The target is an IrrE N-terminal-like domain-containing protein from Enterococcus, possibly a single domain of it.

Target sequence: MNDFENLLDKVNSEVPVIELPLEEDTGYTGLYRNNRIYLDKTKSDRKKKVVLAEEFGHHKRTIGNILNYKDPEAWKEEWRARRYGIELLITLDDLLDCALNGCNNIYECSEHLNVTPEFFEDTLLHYFNKYGKYHYHRNFKFTFDNEFIFVESLKVFG

Starting nanobody binder, numbered sequentially along the chain: QVQLQESGGGLVQSGGSLRLSCAASRNIFDFFRMGWYRQAPGNQRELVASIYGNGAIFYVDSVKGRFTISRDIAENTVYLQMNSLNPEDTAVYYCKGRLAERGGTREYWGKGTQVTVSS

Computed backbone of the complex, before any changes:
Amino acid sequence: MNDFENLLDKVNSEVPVIELPLEEDTGYTGLYRNNRIYLDKTKSDRKKKVVLAEEFGHHKRTIGNILNYKDPEAWKEEWRARRYGIELLITLDDLLDCALNGCNNIYECSEHLNVTPEFFEDTLLHYFNKYGKYHYHRNFKFTFDNEFIFVESLKVFG
Amino acid sequence: QVQLQESGGGLVQSGGSLRLSCAASRNIFDFFRMGWYRQAPGNQRELVASIYGNGAIFYVDSVKGRFTISRDIAENTVYLQMNSLNPEDTAVYYCKGRLAERGGTREYWGKGTQVTVSS
């Protein structure tokens, strides 16, 4: 099974996922409504994977133990749901794997991790907001920027 | 319903500058992300620059330092200032907007504006 099929099996265990000609009928490539996720079946598996993760983030916000404050700014609400989907698909270990394989820009990393370039931009922004410019994970120092990530081994010489 | 209209394309000599505009039919703070993409003949459409609702900005390596994305909130317009243009920048440039909305993913594209850089 490919990455999308694996995610689909996981998400389907919690919320029904229905693939149909959604964009033709509605203009949406993904939709979370009435406790169901709808995906446009005409998109690539890579695109469907990132959209599925995003809509699953909306599901988790609906059923999660989160305070029910209405956010008057639409982008804040989208960010809250999107953070879940980002961490579901891309961990710090995945970012490390990019660096160890010589992937140093948005396109190289997105190709390596099998996500869209836009999703990888979202990921960089998310981890910058979460950890700030510098973060230490497993014997490595991560440097986050809105434009790049850089990972360094913390070696002990002695 | 959302409409995006690009303008400002044209023919320019190498080393020259152009400013592209993308007028949105609704408040640009309604967008999670807006961006510029380009497509040269025979190539796939590629991301050039992005601006997020909170003002965060990204550029691809090939345009970094030469292009600047910005926005005018009062005019609901996103701009791409393109300096030091070279023939490799020749493409149709597209504006894309991704709405911030609960439980959905909708993306809107403009019709594109041609940029041609002569040697």

All structures and binding outcomes here are computational predictions, and none has been measured.

## Trial 1: Y52D

Relative to the starting design, Y52D in CDR2 greatly weakens the predicted association. The binder's Tyr52 packs against the target's helical Glu121, Asp122 and Leu125, and hydrogen-bonds to Asp122's side chain and backbone. The variant has no reliable pose, plausibly because aspartate removes the ring and brings negative charge to an acidic patch. The start remains the working design.

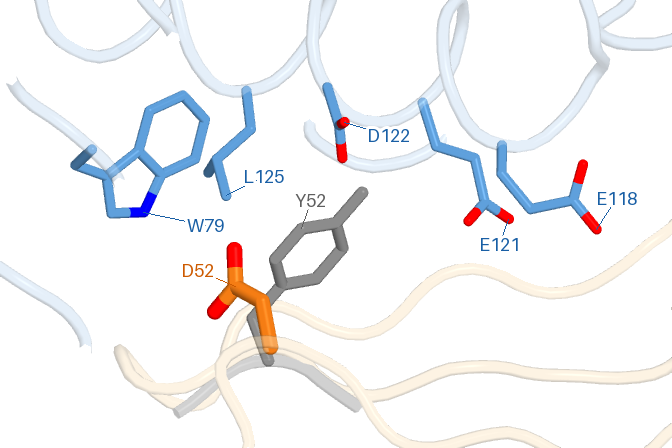
Y52D laid onto the earlier pose, with the old side chain gray, the new one orange, and target residues including Glu121, Asp122 and Leu125 blue. In every panel, a dashed line is a polar contact in that particular model; the discussion ignores those that don't recur across predictions.

## Trial 2: R98P and T105L

With R98P and T105L introduced in CDR3, predicted affinity falls. The binder's Arg98 forms salt bridges with target Glu54 and Glu78, whereas proline makes no lasting contact. The binder's Leu105 preserves threonine's backbone bonds to the target strand at Thr29 and Gly30, but trades a hydrogen bond to Glu55 for packing on Glu78. Either loss of polar pairing could matter, and neither mutation is kept.

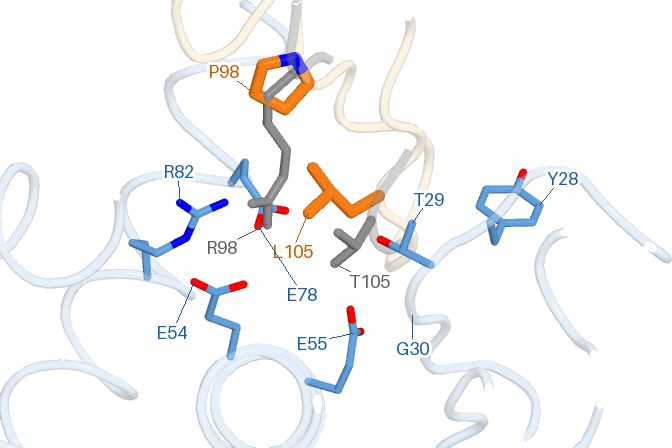
R98P and T105L with target Thr29, Gly30, Glu54, Glu55 and Glu78.

## Trial 3: F32W

The F32W variant is predicted to bind better. In CDR1, the binder's Phe32 packs against target Glu78, Trp79, Arg82 and Asp122. Tryptophan's larger ring also reaches target Trp75, and its ring NH allows a hydrogen bond to Asp122. These additions may outweigh the salt bridge that binder Arg98 loses with target Glu78. F32W enters the working design.

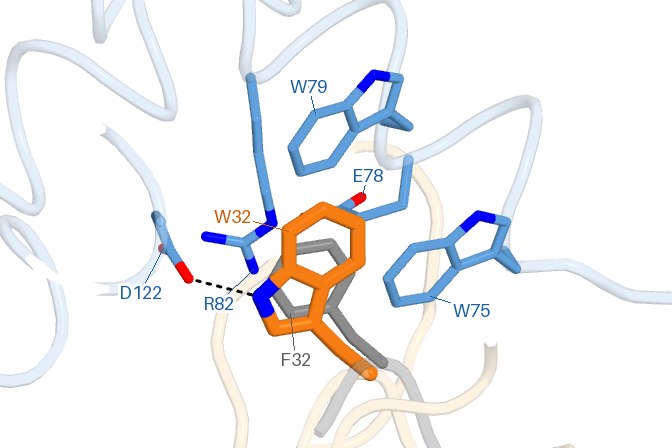
F32W with target Trp75, Glu78, Trp79, Arg82 and Asp122.

## Trial 4: G103Y

G103Y leaves the modelled interaction essentially undisturbed. The binder's Gly103, in CDR3, hydrogen-bonds through its backbone to target Tyr32 and His58. Tyrosine retains the backbone pairing with Tyr32 and packs on both residues, but gives up the His58 bond. The exchange appears even, and glycine stays.

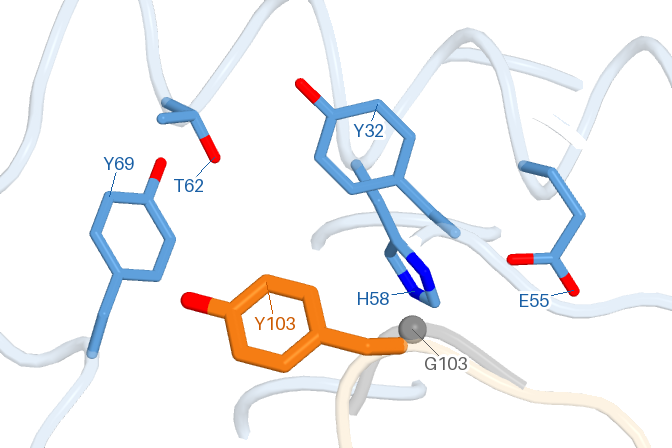
G103Y with target Tyr32, Glu55, His58, Thr62 and Tyr69.

## Trial 5: Y52T and I57L

Compared with the working design, Y52T and I57L in CDR2 sharply weaken the predicted association. No dependable pose emerges. Threonine is probably too short to replace binder Tyr52 against target Trp75, Asp122 and Leu125, while binder Ile57 only grazes the target loop at Asn146 and Glu147. Trial 1 makes tyrosine's loss the likelier cause, though this pair cannot establish that. Both are discarded.

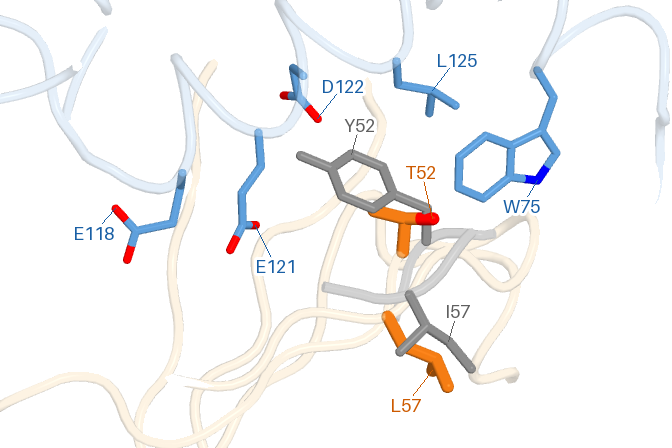
Y52T and I57L with target Trp75, Glu121, Asp122 and Leu125.

## Trial 6: I57L and T105P

With I57L and T105P introduced, predicted affinity drops steeply. The model cannot place this variant with confidence. Proline lacks both the backbone NH and the hydroxyl of binder Thr105, so it could disrupt pairing with target Thr29 and Gly30 as well as the bond to Glu55. However, I57L has not been tested alone and may contribute. Neither is carried forward.

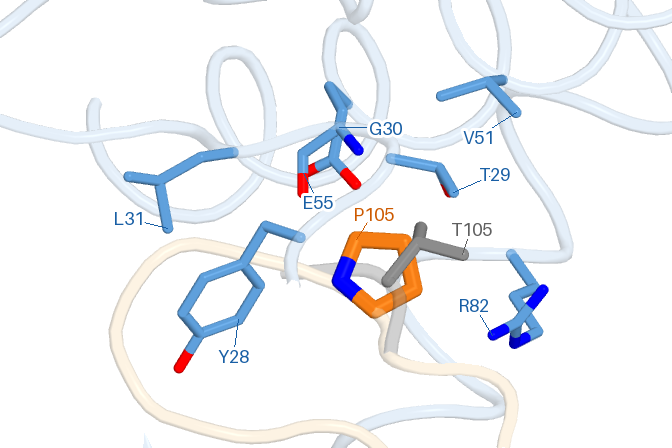
T105P laid onto the earlier pose, with target Thr29, Gly30 and Glu55.

## Trial 7: F29S and N54S

The variant carrying F29S and N54S is expected to bind better. In CDR1, binder Phe29 has no consistent target contact, and serine only brushes target Ala74 and Trp75. In CDR2, binder Ser54 packs on Trp75 just as asparagine does. Binder Ala100 and Thr105 gain packing on target Glu78 and Gly30, respectively, but the contacts offer no clear explanation. Both mutations join the working design, with the credit unresolved.

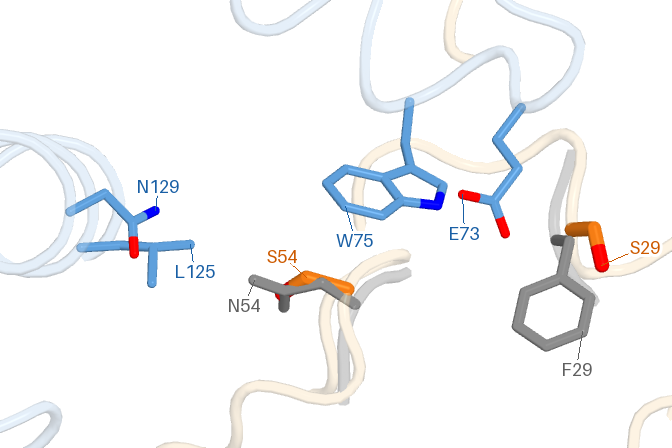
F29S and N54S with target Glu73, Trp75, Leu125 and Asn129.

## Trial 8: F58H

F58H undermines the predicted interaction. The binder's Phe58, in CDR2, lies against target Glu121, Leu124, Leu125, Asn146 and Glu147. Histidine adds hydrogen bonds to Glu121 and the Asn146 backbone, but loses the leucines. Covering that hydrophobic surface seems to be worth more than the new polar bonds, and phenylalanine stays.

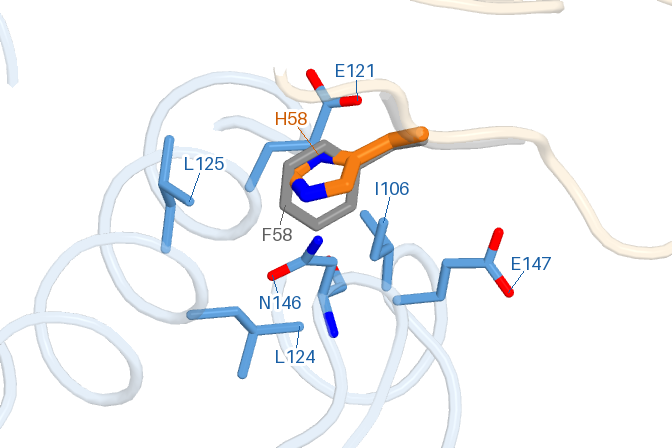
F58H with target Glu121, Leu124, Leu125, Asn146 and Glu147.

## Trial 9: G103Y

Relative to the current working design, G103Y does not appreciably alter the predicted association. The binder's Tyr103 keeps the backbone pairing with target Tyr32 and packs against it, while the bond to target His58 passes to the backbone of binder Arg102. Backbone geometry seems to matter more here than the side chain. The mutation is not adopted.

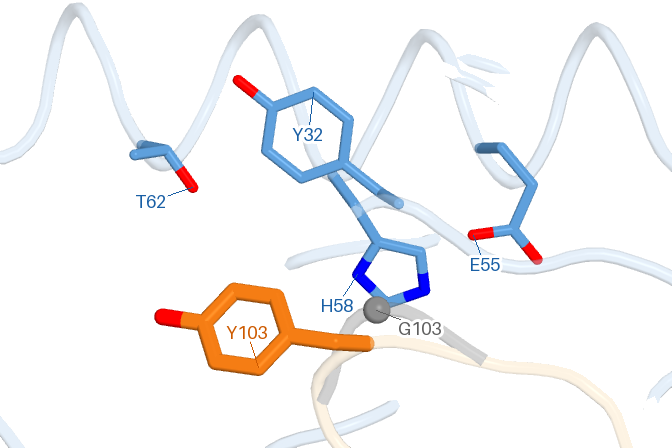
G103Y with target Tyr32, Glu55, His58 and Thr62.

## Trial 10: F58M

With F58M introduced, predicted affinity holds steady. The binder's Met58 loses phenylalanine's contact with target Glu147 but, unlike histidine, still covers Leu124 and Leu125. This suggests that the site needs hydrophobic bulk, which need not be aromatic. The working design is unchanged.

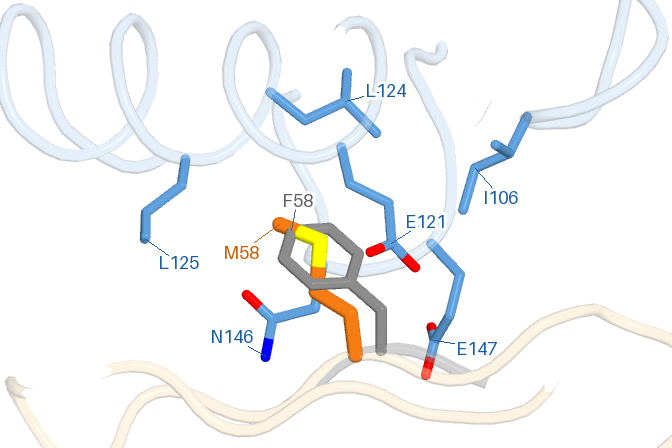
F58M with target Glu121, Leu124, Leu125, Asn146 and Glu147.

## Trial 11: E101M

The E101M variant is predicted to bind worse. The binder's Glu101, in CDR3, both packs on and hydrogen-bonds to Tyr28 in a target loop. Methionine preserves only the packing, and binder Arg106 also loses its bond to Tyr28. That tyrosine apparently favors a polar partner, so glutamate is retained.

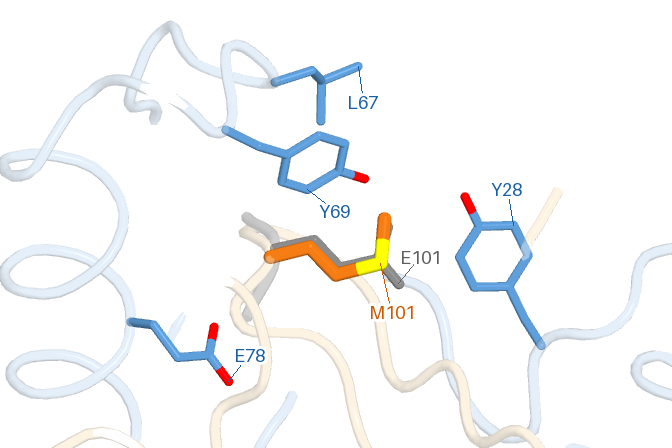
E101M with target Tyr28, Leu67, Tyr69 and Glu78.

## Trial 12: R102G

R102G reinforces the modelled interaction. The binder's Arg102, in CDR3, makes only glancing contact with target His58, Asn68, Glu77 and Glu78. Glycine instead forms a backbone hydrogen bond to Glu78, perhaps because a smaller, more flexible residue lets the loop settle. Elsewhere, binder Arg33 gains a salt bridge to target Asp122, while binder Trp32 loses its bond to Asp122 and regains packing on target Trp75. R102G is carried forward.

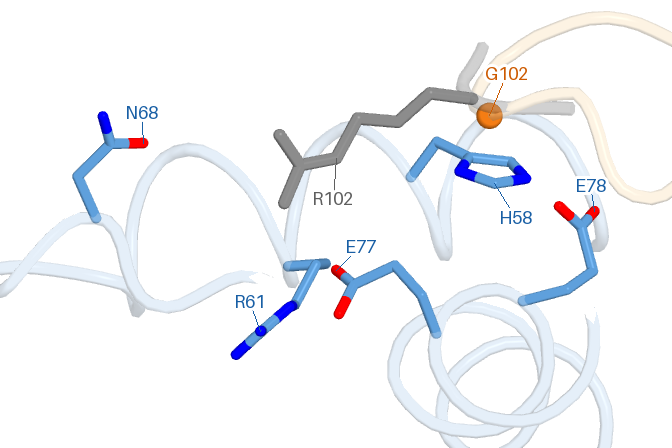
R102G with target His58, Asn68, Glu77 and Glu78.

## Trial 13: R106S

Compared with the working design, R106S weakens the predicted association. The binder's Arg106, in CDR3, lies along target Gly27 and Tyr28, whereas serine reaches only Tyr28. No salt bridge is involved, so arginine's length may be what counts. Arginine stays.

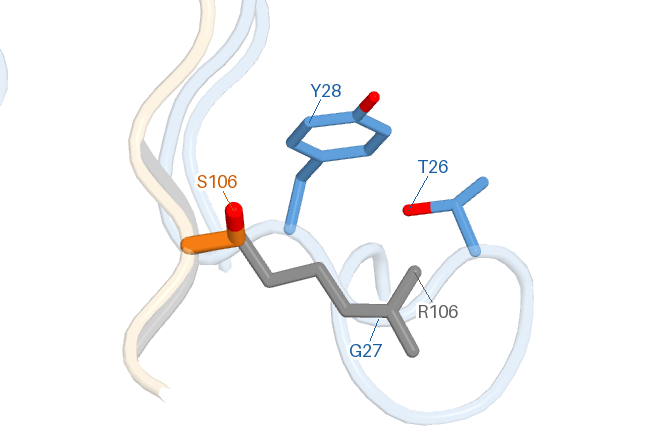
R106S with target Thr26, Gly27 and Tyr28.

## Trial 14: G53I

With G53I introduced in CDR2, predicted affinity declines. The binder's Gly53 hardly meets target Trp75, and isoleucine packs against it. However, binder Trp32, Arg33 and Tyr52 lose contacts with target Glu78, Asp122 and Trp79, respectively. The branched side chain may displace its neighbors, costing more than it adds, and it is not kept.

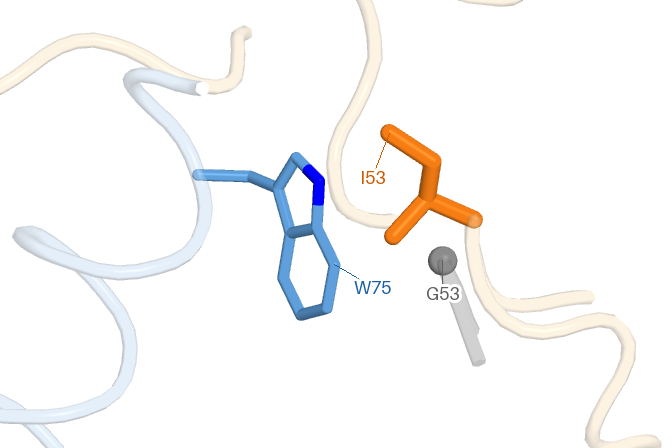
G53I with target Trp75.

## Trial 15: F58M

Retested on the current working design, F58M is expected to bind about the same. Like phenylalanine, binder Met58 packs on target Glu121, Leu124, Leu125 and Asn146, again suggesting that either side chain covers this patch adequately. Phenylalanine remains.

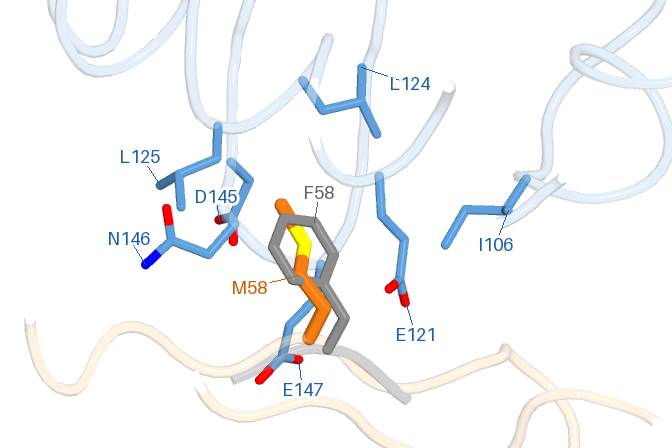
F58M with target Glu121, Leu124, Leu125 and Asn146.

## Trial 16: W32F

The reversion W32F leaves the predicted interaction much as it is. The binder's Phe32 gives up target Trp75 but keeps Glu78, Trp79, Arg82 and Asp122. Tryptophan's hydrogen bond to Asp122 is already absent after trial 12, which may explain why its earlier advantage has faded. A mutation's value can depend on the sequence around it. Tryptophan stays.

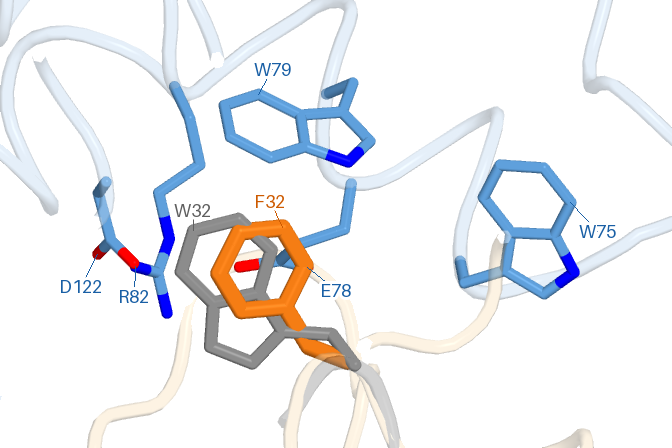
W32F with target Trp75, Glu78, Trp79, Arg82 and Asp122.

## The design and its target

The best design is the one from trial 12, carrying F29S, F32W, N54S and R102G. It has a confidently modelled interface and is predicted to bind far better than the start.

Final sequence: QVQLQESGGGLVQSGGSLRLSCAASRNISDFWRMGWYRQAPGNQRELVASIYGSGAIFYVDSVKGRFTISRDIAENTVYLQMNSLNPEDTAVYYCKGRLAEGGGTREYWGKGTQVTVSS

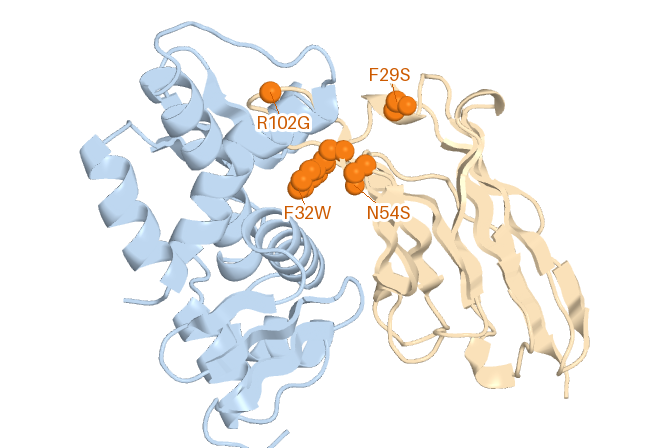
The whole final complex, with the target pale blue, the binder pale orange, and side chains that differ from the start as orange spheres.

Against the target's helices, the predictions favor tyrosine at binder position 52, bonded to target Asp122, and a large aromatic at binder position 32, against target Trp79 and Arg82. Binder position 58 needs a hydrophobic side chain, phenylalanine or methionine, over target Leu124 and Leu125. Binder Arg33, Lys96 and Arg98 complement the target's acidic residues, although none is tested alone.

In the binder's CDR3, the predictions favor glycine at 102 and a backbone at 103 and 105 that can pair with the target strand, with Thr105 also bonding to target Glu54 and Glu55. Around target Tyr28, they favor a hydrogen-bonding residue at binder position 101 and a long side chain at 106. Serines at binder positions 29 and 54 are favored as a pair.

The changes to avoid in the binder, on these predictions, are a short side chain at 52 or 106, a polar one at 58, a nonpolar one at 101 and branched bulk at 53. Proline at 98 or 105 is also suspect, though each is seen only alongside another mutation.